# Side-chain swaps in a nanobody against a YwqJ-related putative deaminase

The target is a YwqJ-related putative deaminase from Pseudomonas.

Target sequence: MTVTVDALIRVADGEKRRGRMSGAASELNVKNRFFWGVSSFEHPVHQMVQDALSRVPSGTRAPWHGWCAEVSCLSQSFDDSVDPDGGAIRTINIGGSGKGHGKLKKPCTSCDVLLKDLGVNHA

Starting nanobody, numbered sequentially along the chain: DVQLQESGGGSVQAGGSLTLSCTASGLNFRYNILGWYRQAPGKERELIATINSNGFTYYKDSVQGRFIITRDNTGDNTKSTVTLQMNRLKPEDTAVYYCNTGEEGDDEQTWGQGTRVTVSS

Backbone model:
């Protein structure tokens, strides 16, 4: 029997198995090129994403501005020389966050602006 | 339960410096973003500085270069101390300063009681 496993769910499950009790995971799809990220990631942010983050009005920024799961995905796409414009992103909760593990989550106020600025659609 | 305790507020003349401190406990802070907000009379609370567990920071433009946020977690990440060094203070920095912790995905944030900073001309 072949079981189809959603890669984004696998990312979130992996974080939970590592003992993470909250957070978010994202999947960016740009013309069938996939990037996965988690909130509070530890890698650097590509300059193109840093520039876009700086354009988010200060009154709109979430407390975790710059560390959203979506930022990780976007940074990785630029690192691989993939322009995310026209791409689609899905974000889900990790652990007990929001409506529960694996449940779809809307972008935070920072990333809502960021995604529009970079031309990325969200679920 | 998450507990946040601010300290270090007070009165200072313009051009002076103050250091705020916040001790946070009651959660695993490995993934939490710690930050400082302020609220001046009649204004909305505004985010002024944040720091993640690896020491990466973001600052509101008006405090960039004057304020320095730093963070020190215990080895097991159950306690964290976040510090805001405020230099070259201006009267417009007068506000109640709150520390805060949050993580993407949480609908609620935890706030401290606040510490008052007054900057006189």

All structures and all shifts in binding described here are computed predictions, unconfirmed by experiment.

## E104W

We begin in the binder's CDR3 with E104W, and the variant ranks lower than the starting design, our baseline. Glu104 nestles among the target's Ala24, Ser39, Trp64, Cys68 and Lys105. It accepts a hydrogen bond from the backbone of target Ala69 and forms a salt bridge with Lys105, despite the like charge of target Glu70 nearby. With tryptophan, the model cannot place the binder reliably. A bulky, neutral ring probably suits neither the space nor these polar partners.

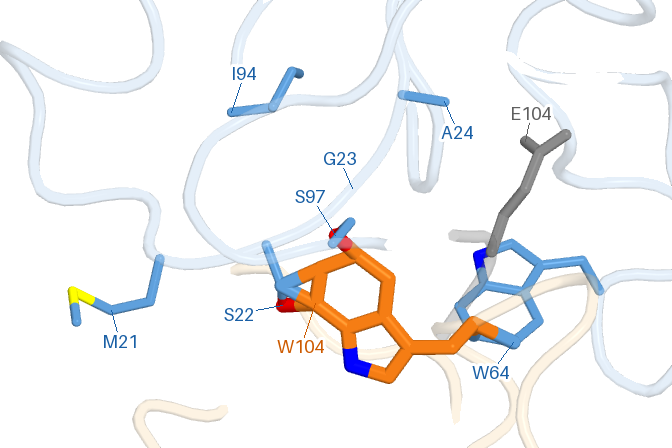
E104W near target Ala24 and Trp64, with the old side chain in gray, the new one in orange and target residues in blue. In every panel, a dashed line is a polar contact in that particular model; some don't hold up in repeat predictions, and the text doesn't count them.

## N52S

In CDR2, N52S is predicted to be tolerated, with about the same rank. Asn52 rests against target Trp67, and serine keeps that contact while adding a hydrogen bond to it. Either small, neutral side chain seems to serve, so we keep asparagine.

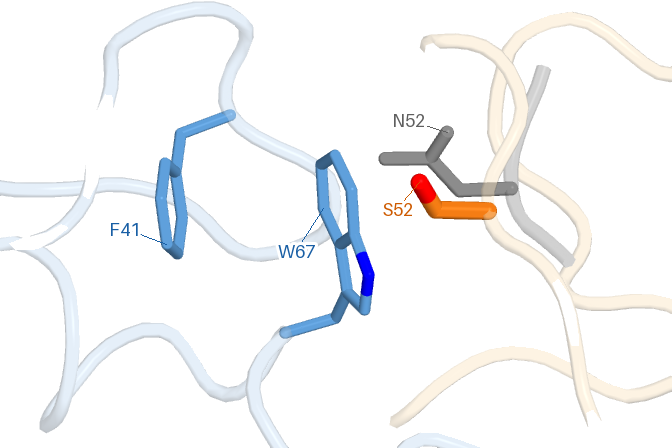
N52S beside target Phe41 and Trp67.

## Y58S

Y58S, also in CDR2, leaves the score essentially level. Tyr58 lies across target His65, Gly66 and Trp67, whereas serine only grazes target Arg61 and His65. Elsewhere, binder Arg30 pairs with target Glu42, and binder Leu47 meets target Pro63, which may offset the lost ring. The baseline stands.

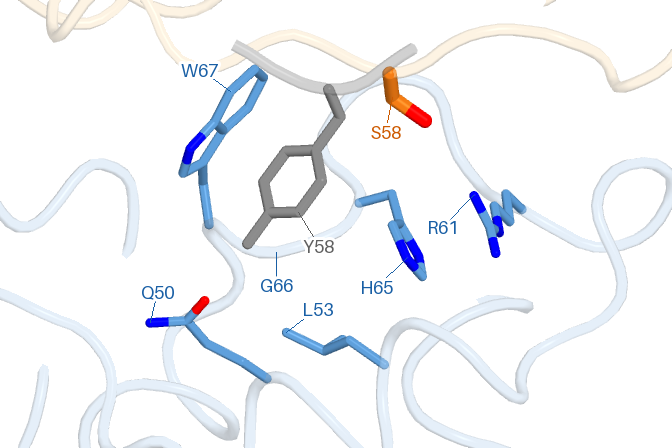
Y58S with target Arg61, His65, Gly66 and Trp67.

## E103Q

With E103Q in CDR3, predicted affinity increases. Glu103 makes a salt bridge with target Arg20, hydrogen-bonds to target Ser22 and sits against Ser22 and Gly23. Glutamine gives up the charge but hydrogen-bonds to both Arg20 and Ser22, so a neutral amide appears sufficient. Binder Arg30 also gains a salt bridge to target Glu42, and binder Asn54 a hydrogen bond to its backbone, so the benefit may not be purely local. This variant becomes the baseline.

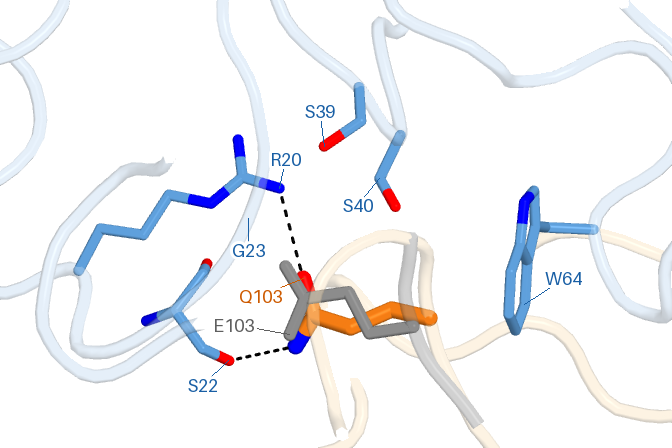
E103Q with target Arg20, Ser22 and Gly23.

## Y58F

Back in CDR2, Y58F is superior by the score, and we carry it forward. In this baseline, Tyr58 touches target Leu53, His65 and Trp67, and phenylalanine retains the first two. The contacts alone do not explain the gain. Perhaps the hydroxyl is a liability beside a leucine, which would also fit serine offering no advantage here.

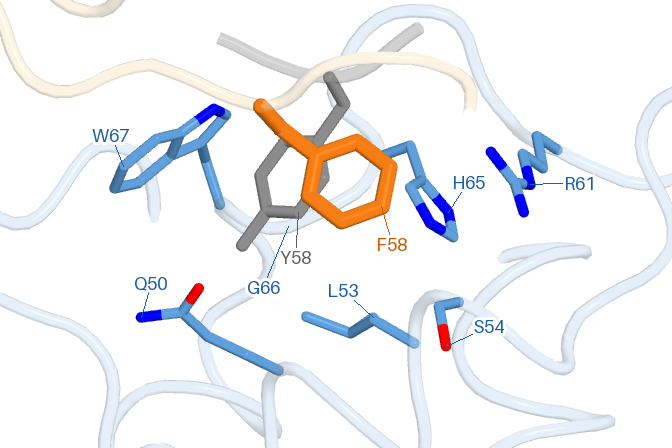
Y58F among target Leu53, His65 and Trp67.

## F56D

The CDR2 swap F56D ranks about even with the baseline. Phe56 leans on target Pro44 and Trp67, while aspartate reaches only Trp67. Binder Asn54 loses its hydrogen bond to the target Glu42 backbone, but binder Lys60 and Asn100 pick up contacts with target Ser58 and Pro63, respectively. The ring looks dispensable, though the baseline stays as it is.

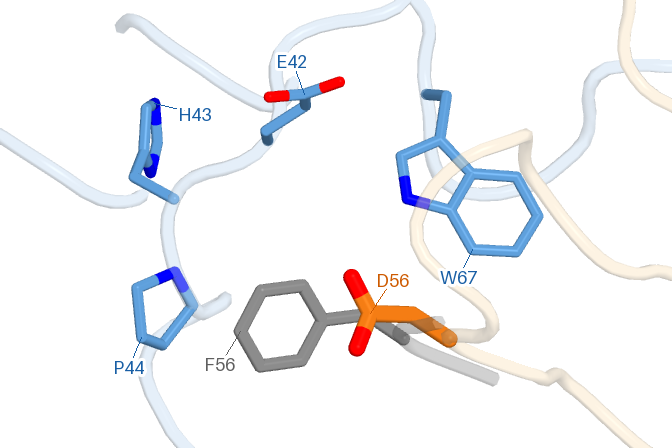
F56D near target Pro44 and Trp67.

## G105D

Predicted affinity decreases with G105D in CDR3, and we keep glycine. The backbone of binder Gly105 hydrogen-bonds to target Ser97 in this baseline. Aspartate loses that bond, instead touching target Gly23 and forming a salt bridge with target Lys105. An extra ion pair is evidently no guarantee of improvement, and the loop may depend on glycine's backbone freedom.

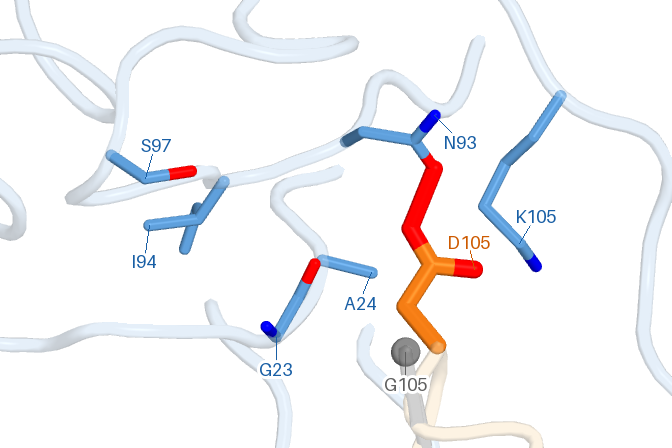
G105D with target Gly23, Ser97 and Lys105.

## I33N and T50I

This variant combines I33N in CDR1 with T50I in CDR2, and it ranks far lower. In the baseline, Ile33 sits against target Trp64 and Trp67, while Thr50 just brushes target Pro63, His65 and Trp67. The variant has no dependable pose, and we drop it. Losing a hydrophobic partner for two tryptophans is a plausible cause, but we cannot separate the swaps.

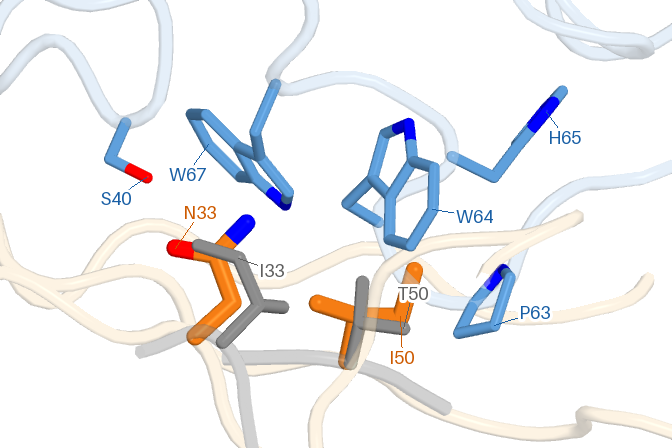
I33N and T50I, overlaid on the earlier design's pose, near target Pro63, Trp64, His65 and Trp67.

## T50P

T50P is predicted to be highly advantageous and gives us a new baseline. Where the binder's threonine only skims the surface, proline settles against target His65 and Trp67. Its compact, nonpolar ring probably complements those aromatic side chains, and it may also steady the start of CDR2.

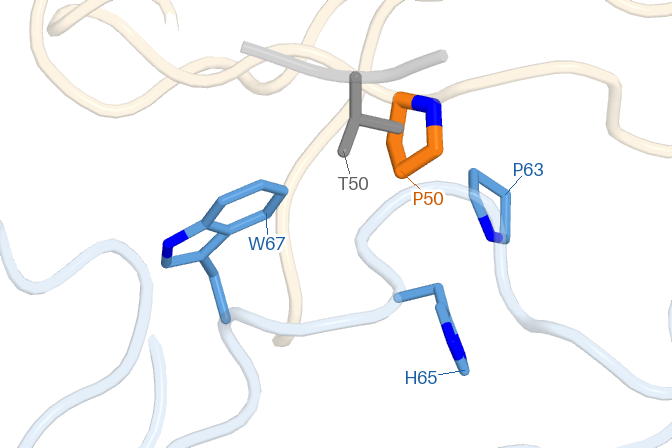
T50P beside target Pro63, His65 and Trp67.

## S53T

The score hardly moves with S53T in CDR2. Binder Ser53 hydrogen-bonds to target Glu42, whereas threonine makes only glancing contact with it. That particular bond seems to contribute little, and we stay with serine.

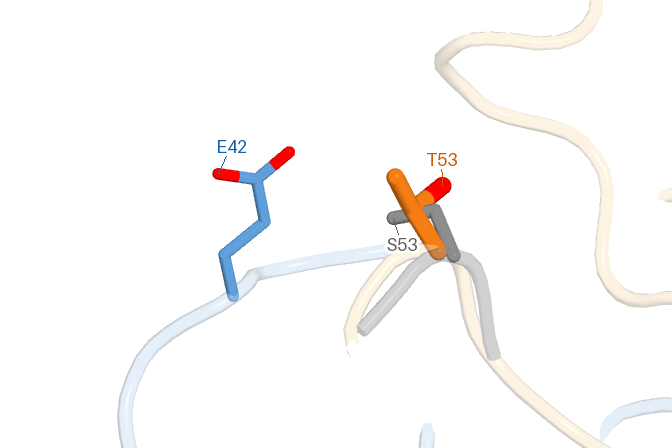
S53T next to target Glu42.

## D106E

D106E in CDR3 is likewise predicted to be tolerated, without a gain. Both acids hydrogen-bond to target Ser22, so the extra methylene appears to make little difference. Asp106 remains.

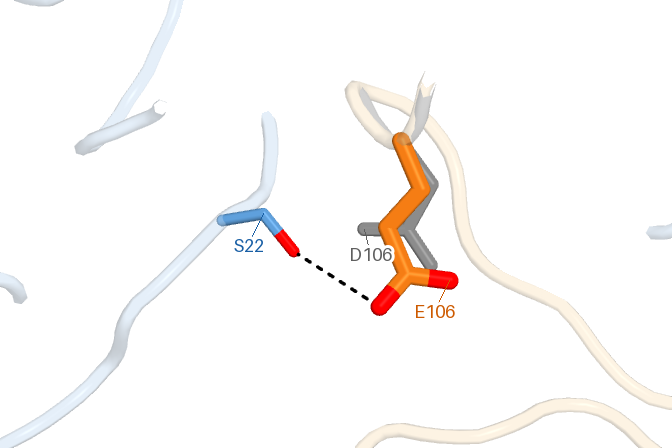
D106E next to target Ser22.

## I33R

In CDR1, I33R is far inferior by the score, and we discard it. Ile33 contacts target Trp64 and Trp67, while arginine keeps Trp67 but trades Trp64 for Pro63. CDR2 suffers too: Pro50 leaves target His65, Ser53 loses its bond to target Glu42, and Phe58 exchanges target Gln50 for Arg61. A long, charged side chain probably disturbs this aromatic patch. That fits the earlier Asn33 result, although that variant carried a second swap.

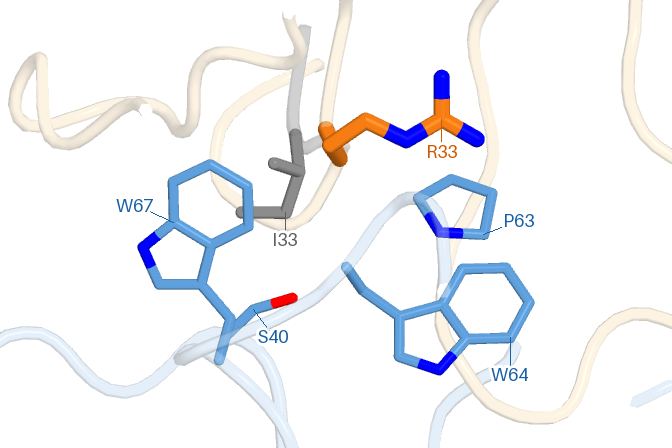
I33R with target Pro63, Trp64 and Trp67.

## S53R and F56D

Together, the CDR2 swaps S53R and F56D rank higher, and both join the baseline. Arg53 replaces serine's hydrogen bond to target Glu42 with a salt bridge, while Asp56 touches target Trp67, as phenylalanine did. Binder Gln103 and Gln109 also gain packing against target Ser22 and Trp64, respectively. Because F56D alone was neutral, the arginine is the likelier contributor. However, that comparison used an earlier baseline, and S53R is not tested alone.

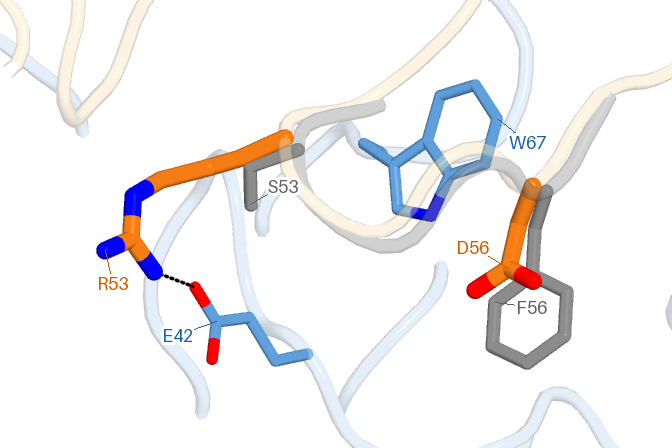
S53R and F56D with target Glu42 and Trp67.

## N52D

N52D in CDR2 is predicted to be severely damaging, so Asn52 stays. Like serine earlier, aspartate keeps the contact with target Trp67 and adds a hydrogen bond. Yet its binder neighbors let go: Pro50 of target His65, Asn54 of target Glu42, and Asp56 of Trp67. Since serine was tolerated, charge is the likely problem, perhaps aggravated by the binder's own Asp56.

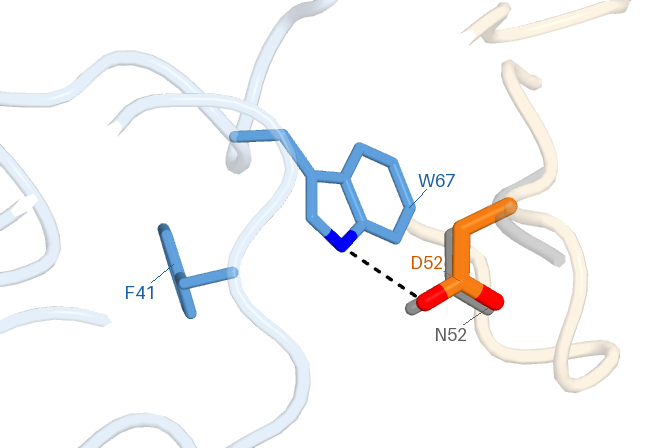
N52D beside target Phe41 and Trp67.

## E104N

Predicted affinity decreases sharply with E104N in CDR3, and we retain glutamate. Asparagine loses the salt bridge to target Lys105 and the bond to target Ala69, leaving a contact with Trp64 and a backbone hydrogen bond with Lys105. The whole binder shifts. Its Tyr31 and Tyr37 leave target Ser40 and Pro63, and CDR1 finds new partners in target Arg18, Gly19 and Met21. Taken with the tryptophan result, this suggests the site needs glutamate's reach and charge.

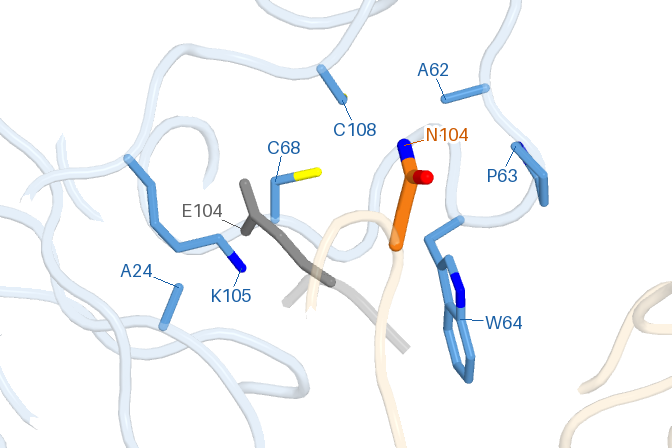
E104N with target Ala24, Trp64, Cys68 and Lys105.

## G105P

The CDR3 swap G105P ranks far below the baseline and is not kept. Here binder Gly105 makes a backbone-to-backbone hydrogen bond with target Gly98, whereas proline finds no lasting contact. The binder moves: its Tyr31 abandons target Arg20 and Ser40 for Arg18, and its Val2 and Leu27 meet target Met21. Proline has no amide hydrogen and restricts the backbone, so, as with aspartate, the loop may be unable to sit as it does with glycine.

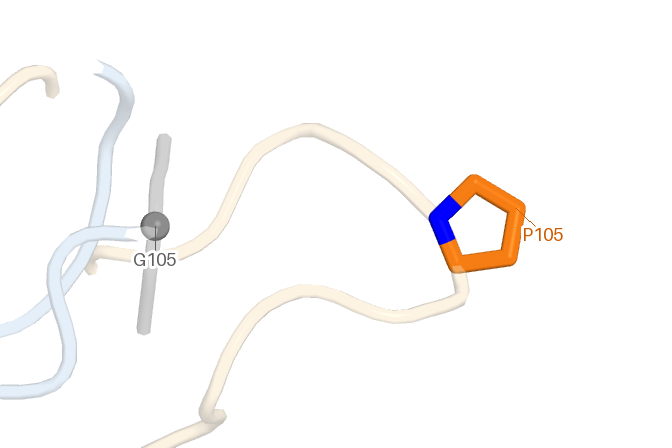
G105P, with the old binder overlaid on the new pose and no target residue near enough to draw.

## The resulting design

The best design carries T50P, S53R, F56D, Y58F and E103Q. It ranks far higher than the start, and its interface is predicted with confidence.

Final sequence: DVQLQESGGGSVQAGGSLTLSCTASGLNFRYNILGWYRQAPGKERELIAPINRNGDTFYKDSVQGRFIITRDNTGDNTKSTVTLQMNRLKPEDTAVYYCNTGQEGDDEQTWGQGTRVTVSS

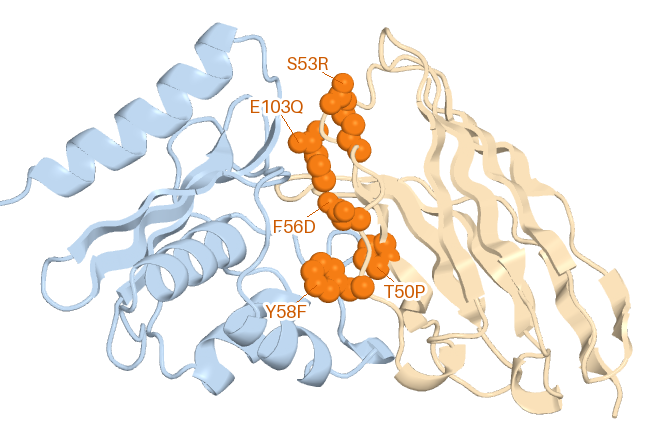
The whole final complex, with the target in pale blue, the binder in pale orange and side chains that differ from the start as orange spheres.

## What this target wants from a binder

The predictions favor nonpolar side chains against the target loop from Pro63 to Trp67. Binder Ile33 meets its two tryptophans, Pro50 meets His65 and Trp67, and Phe58 extends toward target Val45, Gln50 and Leu53. Binder position 52 does best small and neutral, while 56 accepts either a ring or an acid.

In CDR3, they favor Glu104 reaching target Lys105 and the Ala69 backbone, with Gly105 free to hydrogen-bond to the target's Ser97–Gly98 loop. Neutral Gln103 suits target Arg20 and Ser22, and either acid serves at 106. In the final model, binder Tyr31 holds target Arg20 and Ser40, and binder Arg30 and Arg53 pair with target Glu42, though their separate contributions are untested.

The predictions argue against arginine at binder position 33, aspartate at 52, a bulky ring or short amide at 104, and replacing Gly105. Above all, they favor judging a new hydrogen bond or salt bridge by what happens to the contacts around it.